Sequence changes in a minibinder against 5-formyltetrahydrofolate cyclo-ligase from Emcibacteraceae

Target: MTTKKQLRTELAAHRLELKEQCGEDAARRVASQLLLLPELEEADIVAGYHTLGSELDCLVSLSALHAAHFRVALPVIVARDHALKFREWDMVHPLEDGGHGTRQPDHRCHEVMPDVMLVPLLAFDGDGHRLGYGGGFYDRTLHAYRSQNEELLTIGLAFEGQRRDDVFADVHDQPLDMIITEEKIYRFDD

Starting binder: RRRRSRRERRRRFFAFFAAGPGFNLEAFIKDLLDPLENQELSPRRRERIISVIIILLEQQEEAEQQ

Backbone model:
Amino acid sequence: MTTKKQLRTELAAHRLELKEQCGEDAARRVASQLLLLPELEEADIVAGYHTLGSELDCLVSLSALHAAHFRVALPVIVARDHALKFREWDMVHPLEDGGHGTRQPDHRCHEVMPDVMLVPLLAFDGDGHRLGYGGGFYDRTLHAYRSQNEELLTIGLAFEGQRRDDVFADVHDQPLDMIITEEKIYRFDD
Amino acid sequence: RRRRSRRERRRRFFAFFAAGPGFNLEAFIKDLLDPLENQELSPRRRERIISVIIILLEQQEEAEQQ
Repeated sequence: MTTKKQLRTELAAHRLELKEQCGEDAARRVASQLLLLPELEEADIVAGYHTLGSELDCLVSLSALHAAHFRVALPVIVARDHALKFREWDMVHPLEDGGHGTRQPDHRCHEVMPDVMLVPLLAFDGDGHRLGYGGGFYDRTLHAYRSQNEELLTIGLAFEGQRRDDVFADVHDQPLDMIITEEKIYRFDD
Repeated sequence: RRRRSRRERRRRFFAFFAAGPGFNLEAFIKDLLDPLENQELSPRRRERIISVIIILLEQQEEAEQQ
């Protein structure tokens, strides 16, 4: 039987292959889909992520959203066992080292409450469950932010090839409202 | 204040280019023009798409002039 740690390693390697094959085209198509998304009609602040490794590149989407007059934000690591916070970013101001290989807006940037959260993942299923990196940052963050904003929209960004029949969701895992790939928009039931 | 504003627009231009080496501006413009012509978009979404296209065209023109 494959352990979750072993599965994450295999899925990360697969995601790297997908990014090498189609990463720039996929990022562009995801950005286009986000701009067209009717669910963002009344949104103001979109929190994304500063792309790491083989993640679907979020910076293309954030640049496009910022050009479309959305306010954009990036996560800030507070502590290992804490939910992420978000600081607004102008797409231009230099980012600081956030630890764990991350880049983040510095203390001069305002902390914000996003309307929309773009979430990275290793795999997803047809029901909106996702497999994350195992650190629990996004599960804690979704839990905390949904408690404060019932209208928070959560969107996973992924390559289509990251879809699986089963991601072995835990009872405490927080499902996403949507997933967008370079090929399809997945909307999950209320 | 004007000088700061002009410098900020230039930095946005460079940041979009820095979104990835080899980023295909022409393909992105095409991806946005197709729905603008062929889909029923709300006025807000239409305006958003047009704003992005204008910035992409400016970035494409700047890159060609080097």

All structures and binding effects below were computed, not measured, and may be mistaken.

Design 1. D31P/L41I was applied to the starting binder, the initial template. Asp31, in helix 2, formed a salt bridge with target Arg28, and loop residue Leu41 rested on target Leu36. Predicted binding was greatly reduced. The binder shifted, Pro31 only grazed Leu36, and Ile41 made no lasting contact. Proline removed the charge and may have distorted the helix.

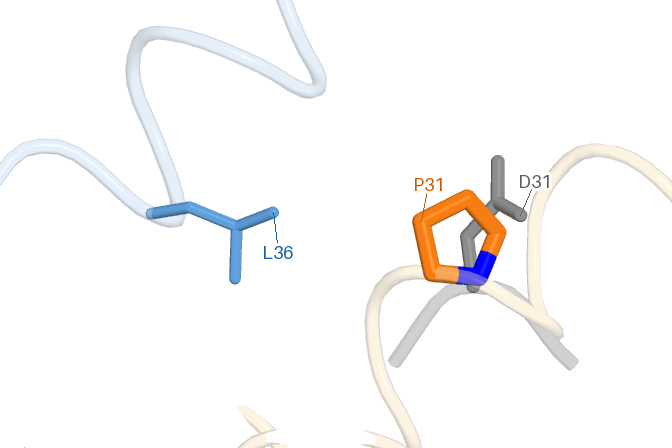
D31P near target Leu36, with the old binder overlaid on the new pose (old side chain gray, new orange, target residues blue). These views use one predicted model apiece and draw its polar contacts as dashes; only those that persist from model to model count as bonds in the text.

Design 2. In A27P/R45Q, Ala27 (helix 2) had touched target Arg28. Arg45 (helix 3) had contacted target Pro38, the Leu36 backbone and, through a salt bridge, Glu41. The pair was predicted to be deleterious. Pro27 still touched Arg28, but Gln45 kept only the backbone hydrogen bond, so the lost charge pairing may have contributed.

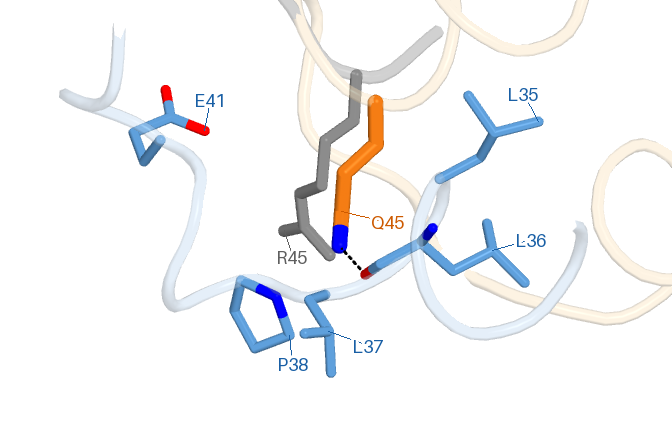
R45Q beside target Leu36, Pro38 and Glu41.

Design 3. F16Y/F23P/R45Q again replaced Arg45, together with Phe16 (helix 1), which lay on target Ser63 and Ala64, and loop residue Phe23, which contacted target Glu24, Arg28 and Val60. The combination was predicted to be neutral, and the template was kept. Pro23 and Gln45 gave up contacts, perhaps offset by Tyr16 reaching target Leu59, Trp89 and Met91.

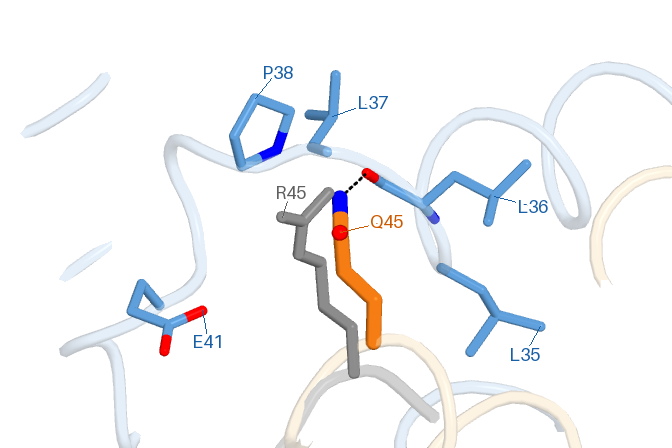
R45Q with target Leu35 to Pro38 and Glu41.

Design 4. A19I/L32K changed Ala19 (helix 1), which brushed target Asp57, and Leu32 (helix 2), which sat against target Ser32 and Leu35. This design came out far behind in the prediction, and could not be placed reliably on the target. Burying lysine against a largely nonpolar patch is a plausible cause, although Ile19 could share the blame.

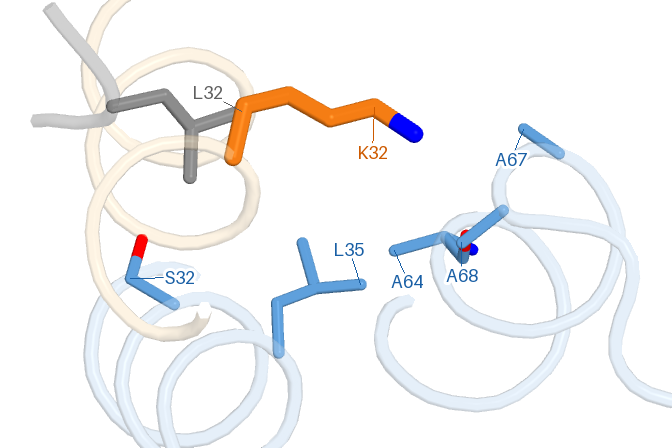
L32K overlaid on the template's pose, near target Ser32 and Leu35.

Design 5. A27S/R45F replaced the alanine beside target Arg28 and the arginine paired with target Glu41. It underperformed markedly in silico. The binder moved and Ser27 lost contact. Phe45 lay against target Leu35, Leu36 and Glu41, but its ring could supply neither the salt bridge nor the backbone hydrogen bond.

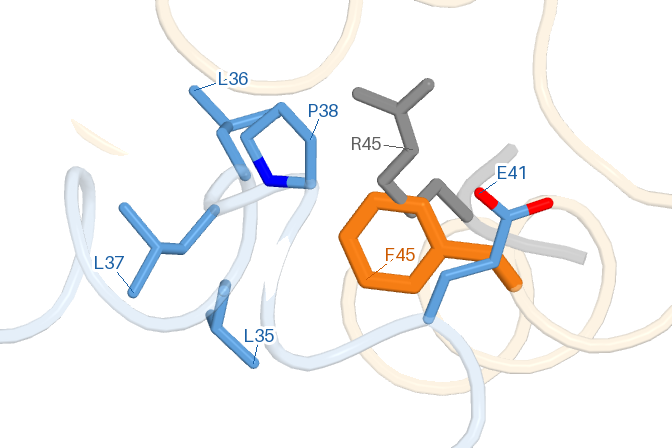
R45F beside target Leu35, Leu36 and Glu41.

Design 6. R44N/R48M/I49V altered helix 3. Arg44 had engaged target Glu41 and Glu42, and Ile49 had covered target Leu35 and Leu36. Arg48 had lain on target Ala68 and Phe70 while hydrogen-bonding to the Leu40 and Glu41 backbone. Predicted binding fell sharply. Asn44 scarcely reached Glu41, Met48 kept only the nonpolar contacts, and Val49 lost Leu35. These combined losses probably explained the decline.

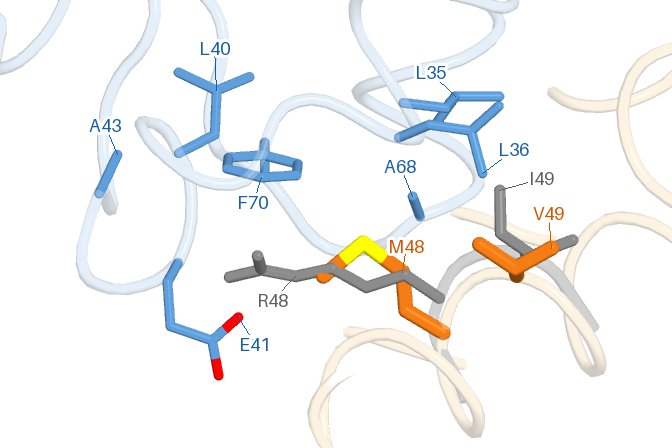
R48M/I49V among target Leu35, Leu36, Glu41, Ala68 and Phe70.

Design 7. R12M/A27P changed Arg12 (helix 1), which touched target Val92, and Ala27, next to target Arg28. The design came out behind in the prediction, although Met12 added target His66 and Met91 and Pro27 retained Arg28. Binder Leu41 left target Leu36, but the contacts offered no clear explanation.

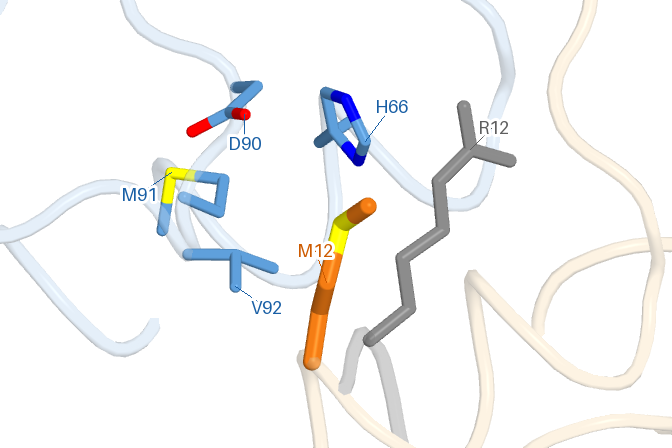
R12M near target His66, Met91 and Val92.

Design 8. A27E/R48D introduced acids in place of Ala27, beside target Arg28, and Arg48, which bridged target Leu40, Glu41, Ala68 and Phe70. It outperformed the template in silico and replaced it. In a shifted pose, Glu27 lay against Arg28, Asp48 touched Ala68 and His69, and binder Phe13 gained target Ser63 and Ala64. Glutamate may have complemented Arg28, though no salt bridge appeared, or the new seating may have fitted better.

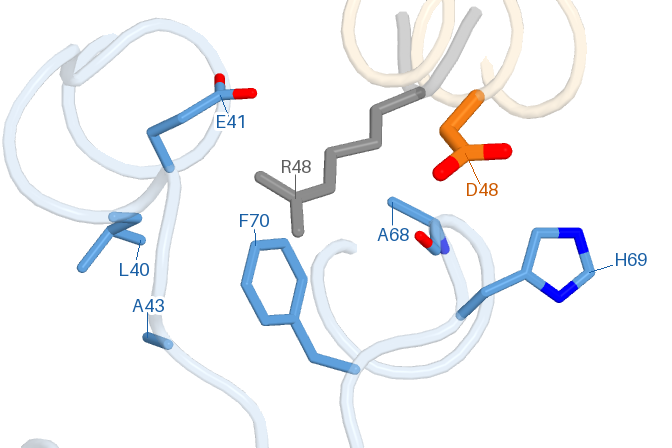
R48D near target Glu41, Ala68, His69 and Phe70.

Design 9. S5R/N24Q/R44K changed Ser5 (helix 1), which had no stable contact, Asn24 (helix 2), which grazed target Arg28, and Arg44, which hydrogen-bonded to the target Glu41 backbone. The set was predicted to be beneficial and became the template. Arg5 formed a salt bridge with target Asp90 and touched Val92, while Gln24 remained marginal and Lys44 disengaged. The extended grip of helix 1 was a possible reason.

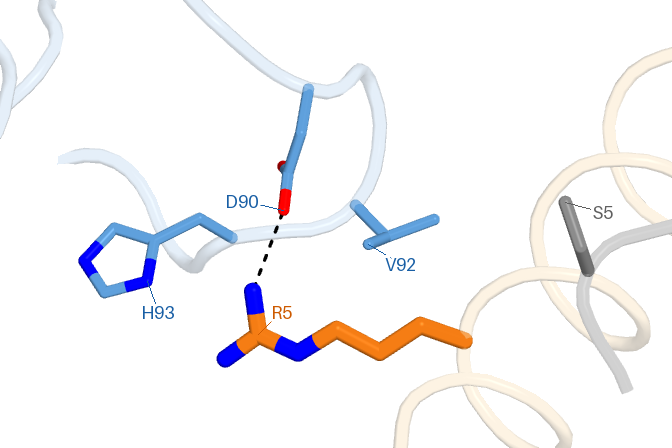
S5R near target Asp90 and Val92, with the old binder overlaid on the new pose.

Design 10. R5S/F17L/R45Q removed the arginine paired with target Asp90 and Phe17 (helix 1), which lay on target Arg28. It also removed Arg45, which now contacted target Leu40, Glu41, Phe70 and the backbone of Leu35 and Leu37. Predicted binding was much reduced. The binder docked differently, with Ser5 free, Leu17 on target Leu36 and Gln45 at target Met91, suggesting that too many anchors had gone.

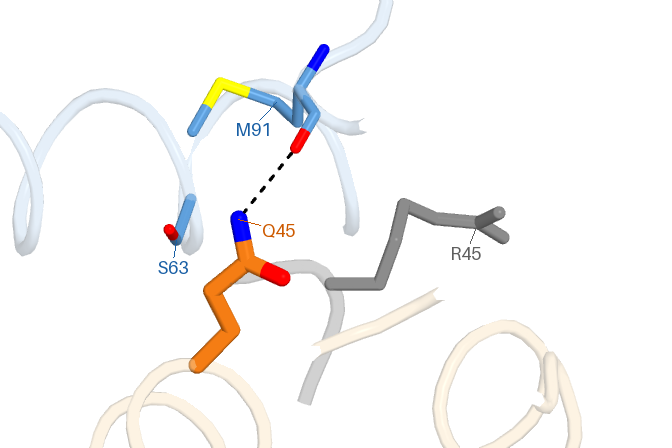
R45Q near target Ser63 and Met91, with the old binder overlaid on the new pose.

Design 11. R2P/G20L/R45Q changed Arg2 and Gly20, neither in steady contact with the target, and Arg45, the partner of target Glu41. The changes were predicted to be strongly deleterious, and no dependable binding mode emerged. Losing the Arg45 network may have mattered, but the effects could not be separated.

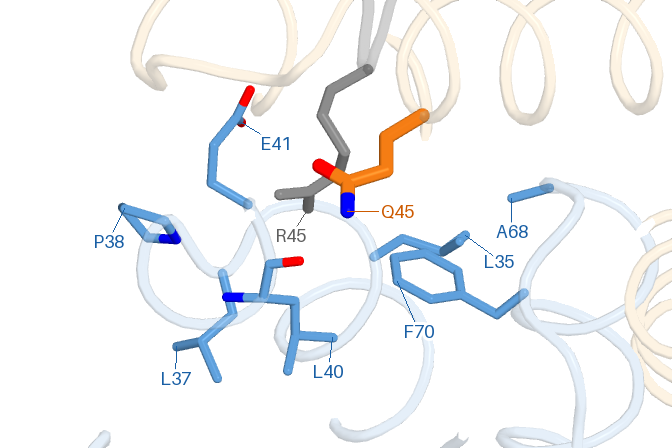
R45Q overlaid on the template's pose, near target Leu35, Leu37 and Glu41.

Design 12. G20L/D48R replaced the noncontacting Gly20 (helix 1) and Asp48, which touched target Ala68 and hydrogen-bonded to target His69. The result was far behind in the prediction. Arg48 recovered its original contacts, but the binder shifted, Arg5 lost target Asp90, and Leu20 found no partner. The longer side chain at 48 may have favored a poorer seating.

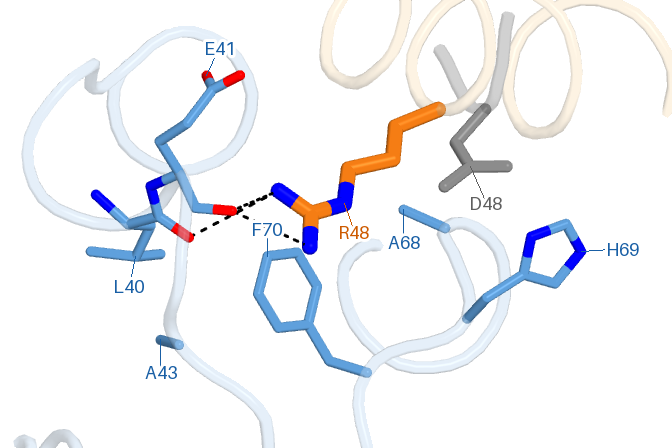
D48R near target Leu40, Glu41, Ala68 and Phe70.

Design 13. G20L/P21L replaced adjacent helix 1 residues, both without lasting target contacts. Predicted binding improved, and this design became the template. Leu20 settled on target Leu59 and Val60, Leu21 skimmed Val60, and binder Phe13 gained target His66 and Met91, although the Arg5 salt bridge was lost. Exchanging glycine and proline for leucines may have steadied the helix and let Leu20 reach this nonpolar patch.

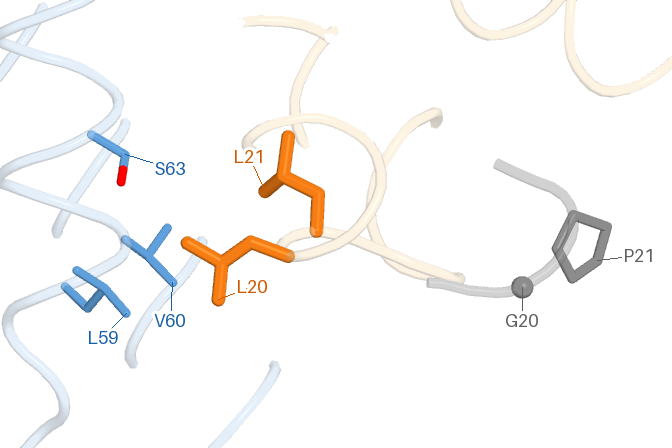
G20L/P21L near target Leu59, Val60 and Ser63, with the old binder overlaid on the new pose.

Design 14. R45Q/Q66E changed Arg45, still bound to target Glu41 and the nearby backbone, and the free terminal Gln66. It underperformed by a wide margin in silico. The pose shifted, Gln45 merely grazed target Met91, and helix 1 lost contacts with target Ala67. Because Glu66 also stayed off the target, loss of Arg45 was the likelier cause.

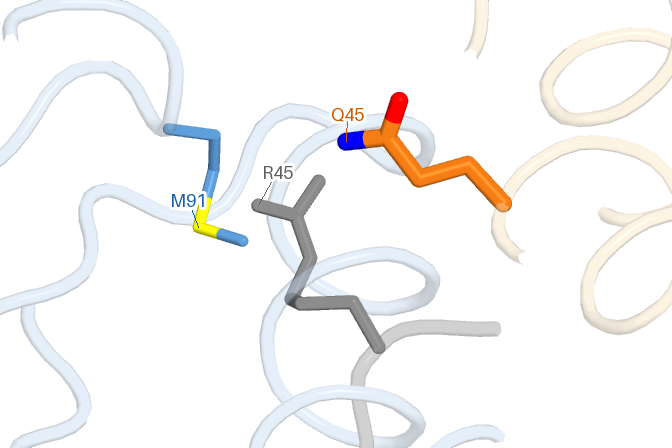
R45Q near target Met91, with the old binder overlaid on the new pose.

Design 15. F16Y/E27L/R45Q changed Phe16, now only brushing target Leu59 and Ser63, Glu27, against target Arg28, and Arg45, paired with target Glu41. Predicted binding was reduced. Tyr16 reached target Met91 and Leu27 stayed on Arg28, but Gln45 made only a hydrogen bond to the target Leu36 backbone. The new contacts apparently did not compensate for the lost charges.

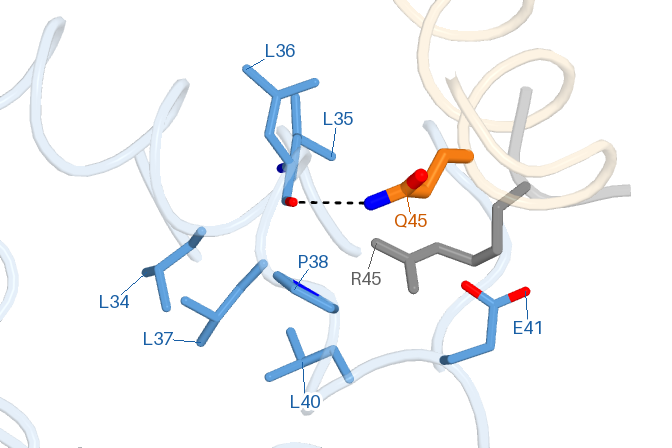
R45Q with target Leu34 to Pro38, Leu40 and Glu41.

Design 16. R45Q/D48R removed the arginine paired with target Glu41 and placed one at Asp48, which rested on target Ala68. This design came out behind in the prediction. Arg48 took over the hydrogen bonds to the target Leu35 and Leu37 backbone, and Gln45 bonded to that of Leu36. The Glu41 salt bridge was not restored and helix 1 lost contacts with target Ala67, suggesting an incomplete substitute.

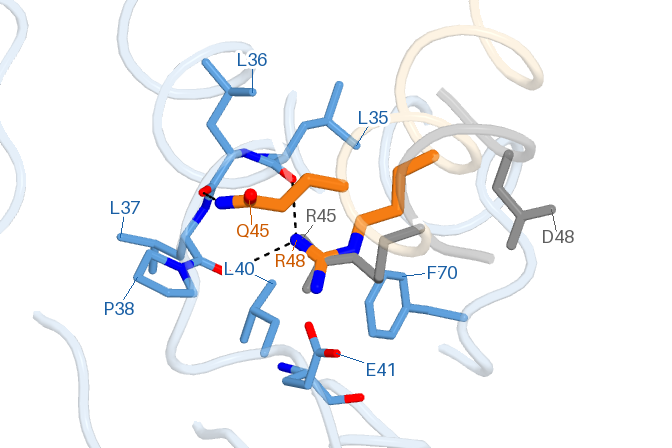
R45Q/D48R near target Leu35, Leu36, Leu37, Glu41 and Phe70.

The best design was design 13, which carried S5R/G20L/P21L/N24Q/A27E/R44K/R48D. It came out far ahead of the starting binder in the prediction, with a confidently modelled interface.

Final binder: RRRRRRRERRRRFFAFFAALLGFQLEEFIKDLLDPLENQELSPKRREDIISVIIILLEQQEEAEQQ

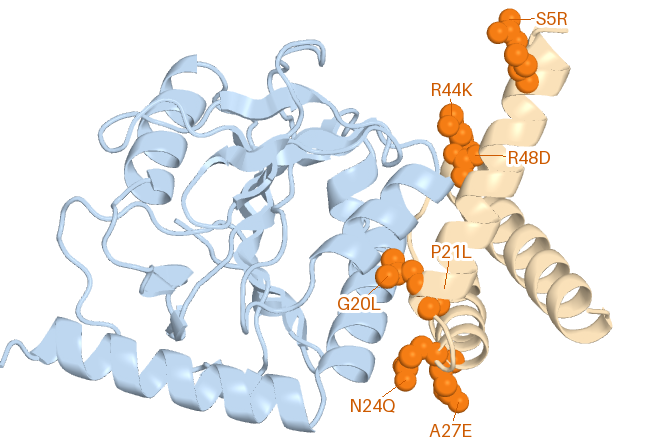
The final complex, with the target pale blue, the binder pale orange and side chains differing from the start as orange spheres.

The predictions favored nonpolar coverage of the target's helices, flanked by polar anchors. Binder Phe13, Phe14, Phe17 and Val52 covered the surface around target Ala67, and Leu20 met target Leu59 and Val60. Binder Phe28, Leu32, Leu41 and Ile49 lined the stretch from target Ala31 to Leu36. Target Arg28 was met by binder Gln24, Glu27 and Asp31, suggesting a preference for acidic or polar partners. Binder Arg45 paired with target Glu41 and hydrogen-bonded to nearby backbone. No design lacking it improved, although one was neutral. At binder position 48, designs retaining aspartate outperformed those restoring arginine.

The predictions disfavored designs with proline at binder positions 27 or 31, lysine at 32, or shorter side chains at 44, 48 and 49 together. Every design combined changes, so these single-position preferences remain inferences.